A lysine near the end of a helix stands out on one face of the target, a thioredoxin-like fold domain-containing protein. It shares that helix with several glutamates and leucines, and beside it lie the strands of a beta sheet.

The target sequence is: MATFEKYLNSEGDTENKERQLKIINKIILSDESVQKIKNINKEIKILAVAEIYCPDCRAVVSFLEKFAELNDKIKIEYSTREEAHELLLKATGTARIPTLFADNGNKSEVFLTEFPKVVQKHMSENPEQFDEIKYNFRTGKFNKEIEEELVSYLVSL

The binder, a helical miniprotein of 63 residues, starts as: SPEEEEIEELTREFAKVFSPLAVRLLRKALKENGTSGARERIRERERERDRRDRDRDRDRDDQ

In silico complex, binder last:
Amino acid sequence: MATFEKYLNSEGDTENKERQLKIINKIILSDESVQKIKNINKEIKILAVAEIYCPDCRAVVSFLEKFAELNDKIKIEYSTREEAHELLLKATGTARIPTLFADNGNKSEVFLTEFPKVVQKHMSENPEQFDEIKYNFRTGKFNKEIEEELVSYLVSL
Amino acid sequence: SPEEEEIEELTREFAKVFSPLAVRLLRKALKENGTSGARERIRERERERDRRDRDRDRDRDDQ
């Protein structure tokens, strides 16, 4: 499985496809983020280990697709958890998804495992609120912070 | 080395079914973190592939 279209249709479940597309359509990147992404001059290949039925996956995949719309040097490939299982275990020590890898020709690395770093920070600071923080992540409450994290990372490559 | 030969074999088997990008990422991960348990984990995963995702429960996108 390699394309966004295959990821989007992988379960035959139109509800999750609709949820994915709704999130993508609701994300409005700041003008600063749009310009930063458009100005990336290196090809960046992203492997997204993600599945459409995972709400955490839908949240982060939406940002990736917005970035790829802005700059064709950002190329995204998708894989299921099953297909990438050994890669997940060796690279992260777990089989959790979403897991995002970036490769810019000179280096490659995992840059997101399960939750964006800013969300993980909220969880570590307020462990009793883990489920509420996860819900807020999935429903977009942290989207500005996630945008800033992901854009900053991609610009740094 | 025996470890490097094992890395090459594992990545070749992975490459039969996975993209060049994913193969390159796996090769790097194996070189950095070793090949210990990789074949057994692959076989165990095949037996458990019906296992649901950790976060399969439906959740609302309120936007």

All structures and outcomes here are computed by a model, and none comes from a binding experiment. Each mutant is made from the best design so far, the incumbent, and is compared with it. Its swaps carry forward only if it comes out ahead. The first incumbent is the starting design, which the model cannot place on the target with confidence.

S19K, in the loop after the binder's first helix, is computed to be unfavorable. A small hydroxyl side chain gives way to a long, positively charged one. Neither version has a reliable position on the target, so no contact can explain the result, and Ser19 stays.

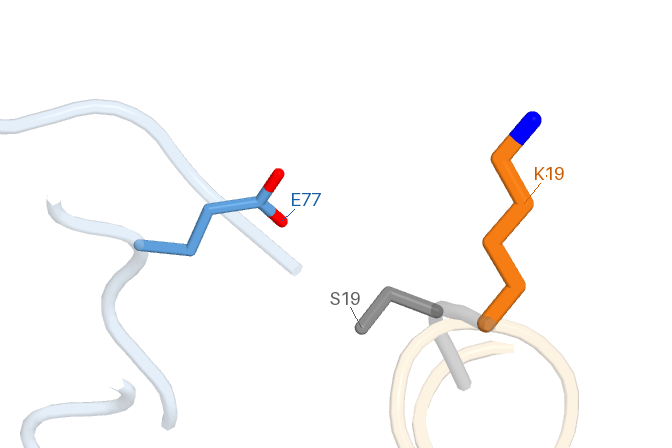
S19K near target Glu77, with the old side chain in gray, the new one in orange and the target in blue. Only one of the repeated predictions is pictured each time, with dashes for its possible hydrogen bonds; only those that persist from model to model count as bonds in the text.

V17H, in helix 1, is computed to be favorable and gives a new incumbent. His17 makes no consistent contact with the target, and the valine version offers no dependable pose for comparison. The benefit may be indirect, perhaps through the way the helix ends.

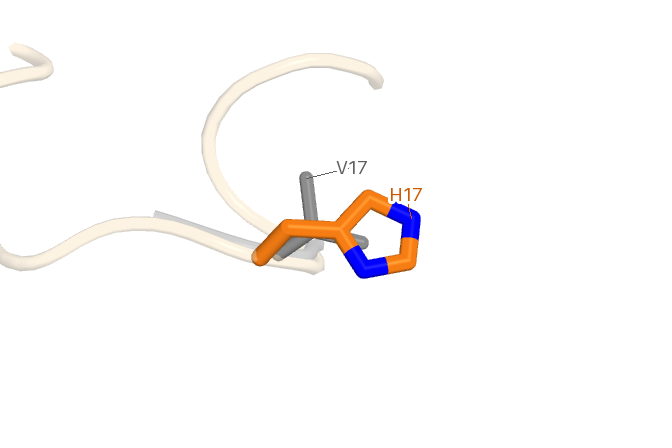
V17H, with no target residue close enough to be drawn.

For F14K+L25I the computed effect is neutral, and the incumbent stands. In helix 1, Phe14 only grazes target Glu83 and Leu87, whereas Lys14 lies against target Glu86 and forms a salt bridge with it. In helix 2, Ile25 meets the same hydrophobic patch as Leu25: target Leu47, Leu87 and Phe101. The binder shifts, however, so that its Phe18 leaves target Glu83 and its Arg41 leaves target Leu89. The gains and losses may simply cancel.

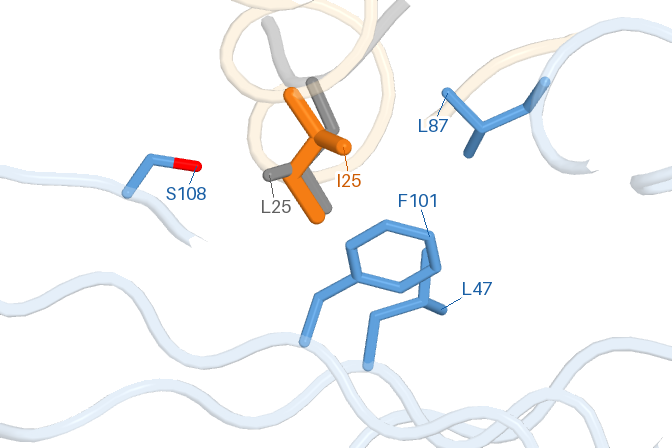
L25I among target Leu47, Leu87, Phe101 and Ser108.

A38L, early in helix 3, is computed to be neutral and is not kept. Ala38 just reaches target Glu86 and Lys90, and the larger leucine rests against both. There appears to be room here, but covering charged residues with more hydrocarbon brings no evident reward.

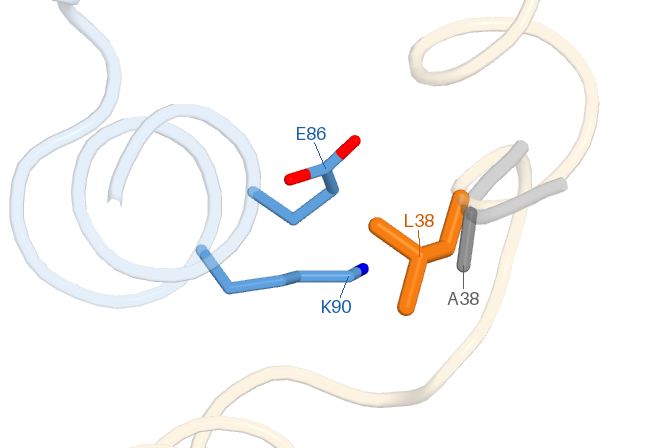
A38L beside target Glu86 and Lys90.

The helix 2 swap A29T is computed to be strongly unfavorable. Ala29 nestles against target Lys90 and Ala91, and with threonine the model no longer finds a convincing pose. A likely reading is that the space fits a methyl group but not a branched side chain. Threonine is also less comfortable in a helix.

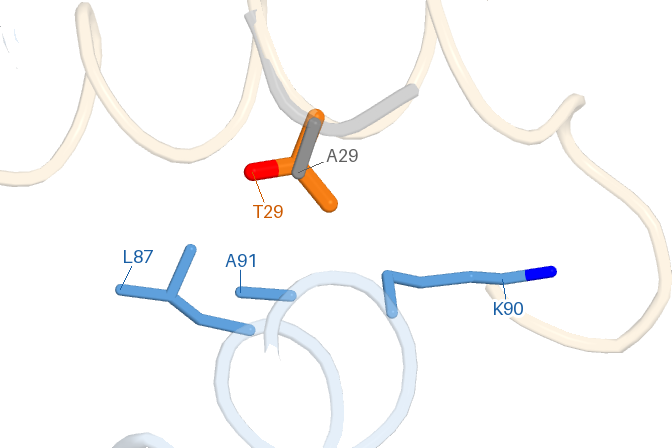
A29T with target Leu87, Lys90 and Ala91.

Together, L25A+L26V are computed to be highly unfavorable. In the incumbent's second helix, Leu25 covers target Leu47, Leu87 and Phe101, while Leu26 leans on target Glu86 and Leu87. Shortening both leaves the binder without a trustworthy placement, probably because too much hydrophobic contact is removed. The damage cannot be assigned to either swap alone.

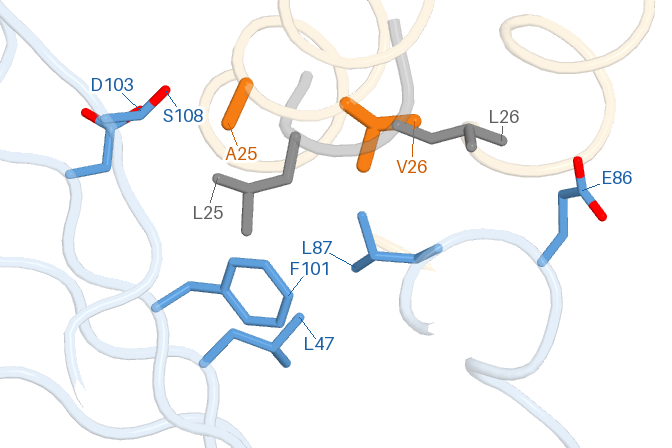
L25A+L26V laid onto the incumbent's pose, with target residues including Leu47, Glu86, Leu87 and Phe101.

With R49K, in helix 3, the computed outcome is essentially unchanged. Arg49 has no lasting partner on the target, while Lys49 lies against target Glu82. Meanwhile binder Arg41 loses its contact with target Leu89, so one contact is traded for another. Arg49 stays.

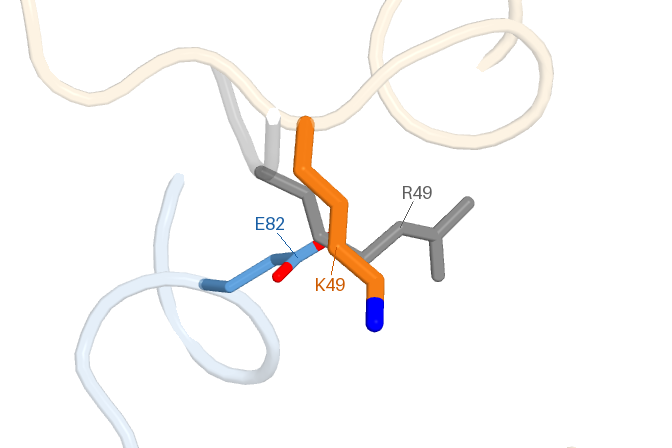
R49K next to target Glu82.

R45L, one turn earlier in that helix, is computed to be unfavorable. Arg45 only brushes target Glu82, Glu83 and His85, yet the leucine mutant cannot be placed reliably. In this incumbent, the positive charge may help orient helix 3 toward the acidic stretch even without close packing.

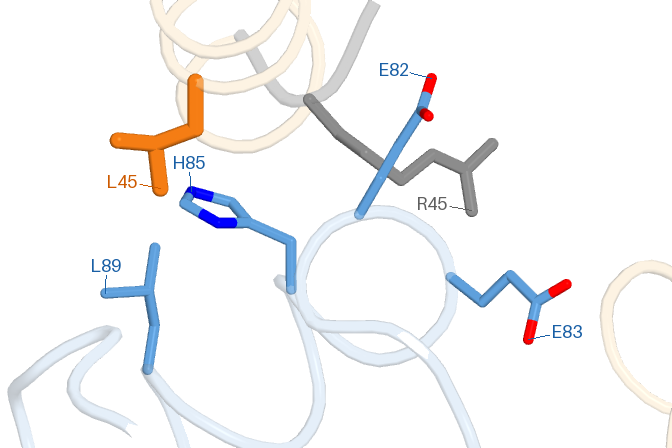
R45L laid onto the incumbent's pose, near target Glu82, Glu83, His85 and Leu89.

The charge reversal R43E, also in helix 3, is computed to be favorable and joins V17H in the incumbent. Neither side chain holds a contact with the target, although binder Phe18 now also rests on target Ala84. Position 43 lies a turn away from both Arg39 and Arg47 of the binder, so glutamate might steady the helix by replacing repulsion with attraction.

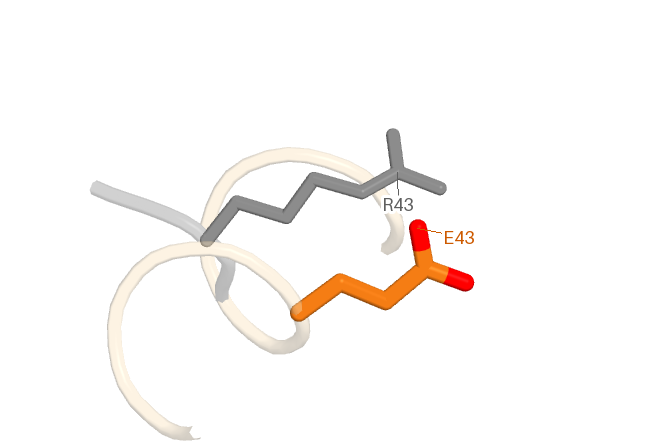
R43E, with no target residue near enough to show.

S36D, in the loop between helices 2 and 3, is computed to be neutral and is set aside. Serine and aspartate both make a backbone hydrogen bond to target Lys90. Such a bond can survive a change of side chain as long as the loop keeps its place.

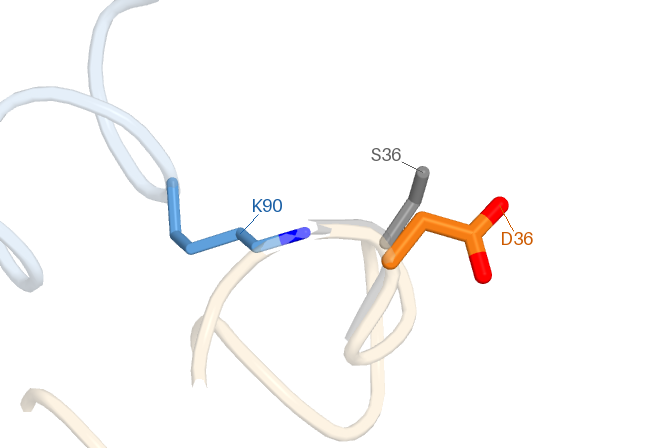
S36D beside target Lys90.

At the same position, S36E is computed to be unfavorable. The hydrogen bond to target Lys90 gives way to a glancing contact, the binder moves, and its Arg52 loses a salt bridge with target Glu82. Since aspartate is tolerated, negative charge alone is an unlikely cause. The longer glutamate may be less suited to the shape of this turn.

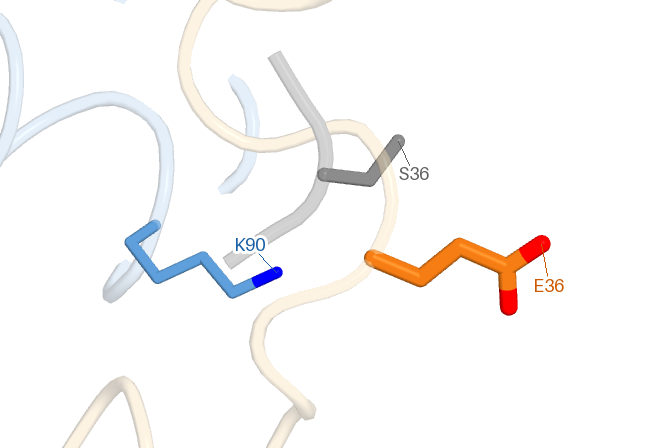
S36E beside target Lys90.

I42L+D50E, two conservative swaps in helix 3, are computed to be favorable, and both carry forward. Ile42 sits against target Glu86, which Leu42 touches only lightly, and position 50 has no regular target contact with either acid. The contacts do not explain the gain. Leucine and glutamate generally form helices more readily than isoleucine and aspartate, so either swap could contribute.

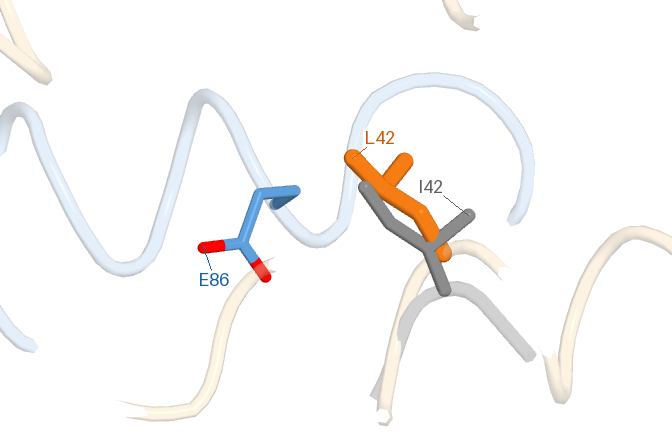
I42L next to target Glu86.

For L30F+R41Y, the computed effect is severely unfavorable. In helix 2, Phe30 rests on target Lys90 as Leu30 does. In helix 3, Arg41 forms a salt bridge with target Glu86 and lies along target Leu89, though close to the like charge of Lys90. Tyr41 instead presses on target Glu86 and hydrogen bonds to the backbone of Glu82 and Glu83. The binder shifts, losing the backbone hydrogen bond from its Gly34 to target Lys90 and the contact of its Ala38 with target Glu86. The contacts change more at position 41, but neither swap is tested alone.

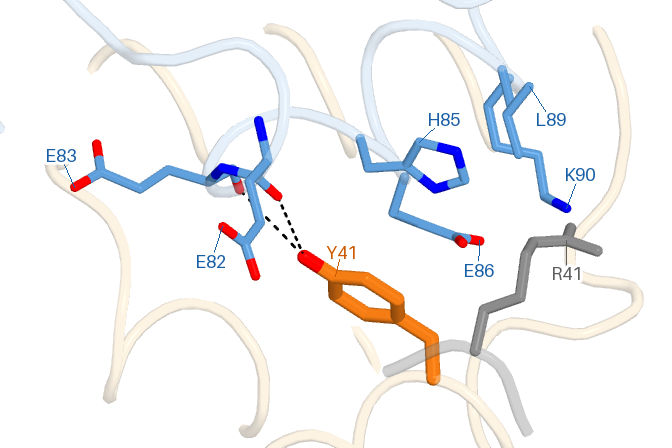
R41Y with target Glu82, Glu83, His85, Glu86, Leu89 and Lys90.

L42D is computed to be unfavorable. The light contact between Leu42 and target Glu86 disappears, plausibly because the two acids repel. In the altered pose, binder Ser36 loses its hydrogen bond to target Lys90, and binder Ala38 and Arg41 lose their packing and salt bridge, respectively, with target Glu86. Binder Lys28 gains a contact with target Ser108, and binder Asp57 and Asp62 form salt bridges with target Arg138 and Arg58, but these apparently do not compensate.

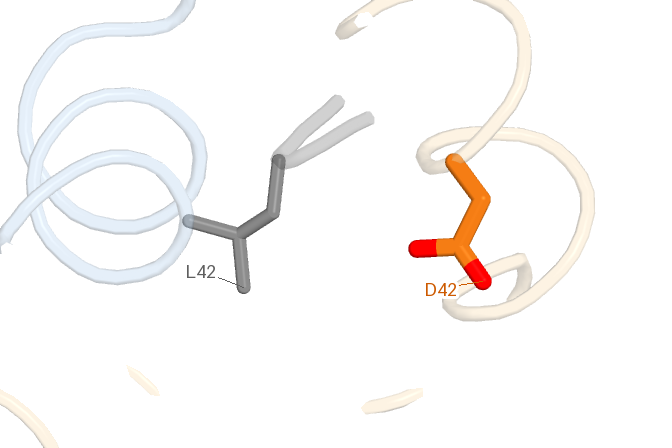
L42D, with the incumbent laid onto the new pose and no target residue close enough to be drawn.

F18N, in the loop after helix 1, is computed to be strongly favorable and enters the incumbent. Phe18 lies against target Glu83 and Ala84, whereas Asn18 hydrogen bonds to the backbone of Glu83. Binder Phe14 also gains a contact with target Ala84, as does binder Leu26 with target Lys90. A small amide seems to suit this spot better than a bulky ring, supplying a directional bond and perhaps letting the hydrophobic side chains settle closer.

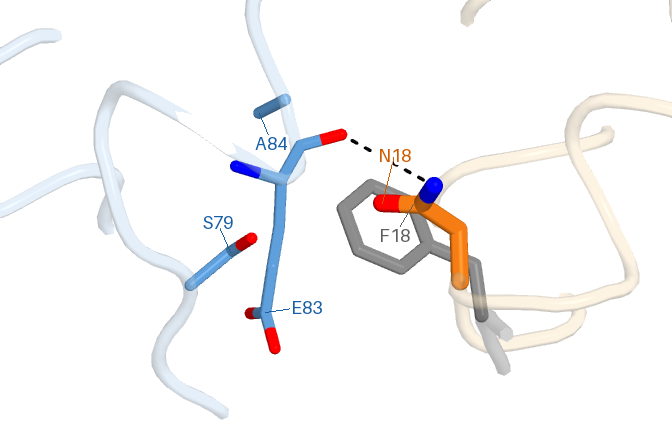
F18N with target Ser79, Glu83 and Ala84.

In helix 2, K28R is computed to be unfavorable. Lys28 hydrogen bonds to the backbone of target Ser108. Arg28 still bonds to that residue, but the pose changes: binder Ala38 and Leu42 come away from target Glu86, and binder Arg45 loses a salt bridge with target Glu82. The charge is the same, so the likelier cause is that accommodating the broader guanidinium group displaces helix 3.

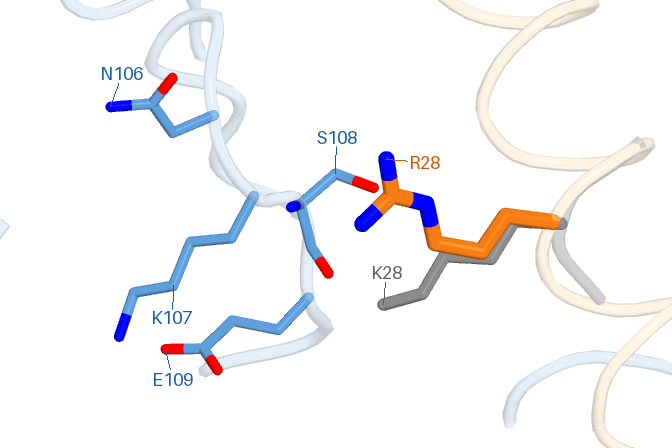
K28R near target Asn106, Lys107, Ser108 and Glu109.

The mutant A22V+N33Y, altered near both ends of helix 2, is computed to be unfavorable. Ala22 skims target Leu47 and Leu87, and Val22 sits more firmly on Leu47. Asn33 hydrogen bonds to the backbone of target Lys90, a residue that Tyr33 hardly reaches. Binder Phe14 also parts from target Ala84, and binder Leu42 from target Glu86. The lost bond, the added bulk or both could be responsible.

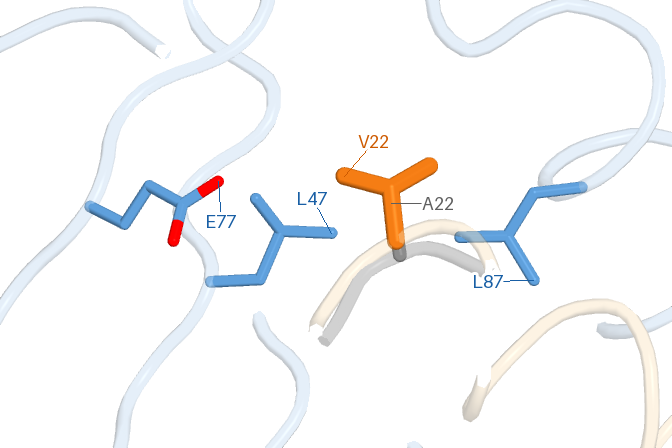
A22V with target Leu47, Glu77 and Leu87.

E13I+R45L is computed to be favorable, and both swaps are kept. Position 13, in helix 1, has no stable target contact before or after. At position 45, a salt bridge with target Glu82 gives way to leucine lying against that same residue. R45L alone is unfavorable in an earlier incumbent, so the difference may come from Ile13 or from the swaps adopted in between. One possibility is that a better seated binder no longer needs the arginine to orient it.

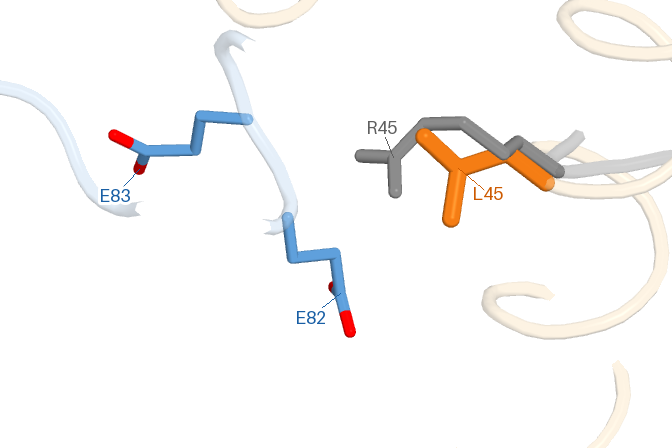
R45L beside target Glu82 and Glu83.

This mutant is the best design overall, carrying E13I+V17H+F18N+I42L+R43E+R45L+D50E. It is computed to be far more favorable than the start, and its interface is predicted with confidence.

Its sequence is: SPEEEEIEELTRIFAKHNSPLAVRLLRKALKENGTSGARERLEELERERERRDRDRDRDRDDQ

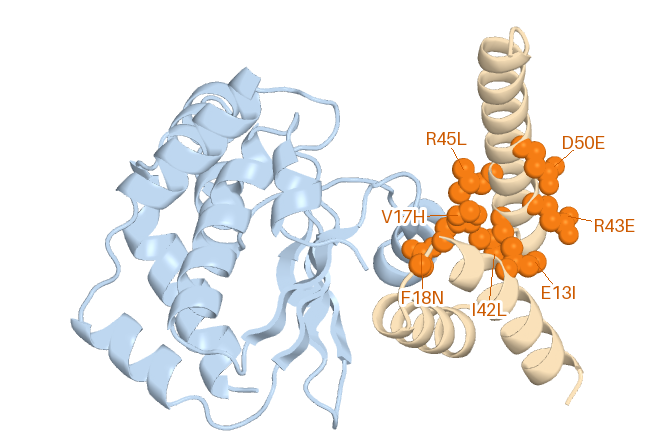
The whole final complex, with the target in pale blue, the binder in pale orange and the side chains that differ from the start as orange spheres.

The predictions favor a binder that lays a hydrophobic face of helix 2 across the target's helix and sheet. Binder Leu25 covers target Leu47, Leu87 and Phe101, flanked by binder Leu21 and Leu26. Large aliphatic side chains suit this face, with isoleucine apparently tolerated at position 25, while position 29 does best as a small alanine against target Lys90 and Ala91. Target Lys90 is surrounded: binder Leu26, Ala29 and Leu30 lie against it, and binder Asn33, Gly34 and Ser36 hold it through hydrogen bonds involving backbone atoms.

Around that core, the model favors polar groups of the proper reach. Binder Asn18, the clearest gain from a single swap, bonds to the backbone of target Glu83, and binder Lys28 to that of target Ser108. Binder Ser19 and Arg24 pair with target Glu77 and Asp103. Helix 3 meets the acidic stretch with a mixture of charge and packing, setting Arg41, Ala38 and Leu42 against target Glu86, and Arg52 and Leu45 against target Glu82.

The predictions argue against shortening binder Leu25 and Leu26 together, and against threonine at position 29, arginine at 28, glutamate at 36 or aspartate at 42. Aromatic swaps at 30, 33 and 41 occur only in unfavorable pairs and call for caution. New contacts tend not to pay when they pull the binder away from target Glu86 and Lys90, whereas swaps with no direct contact, such as V17H and R43E, can still improve the predicted complex.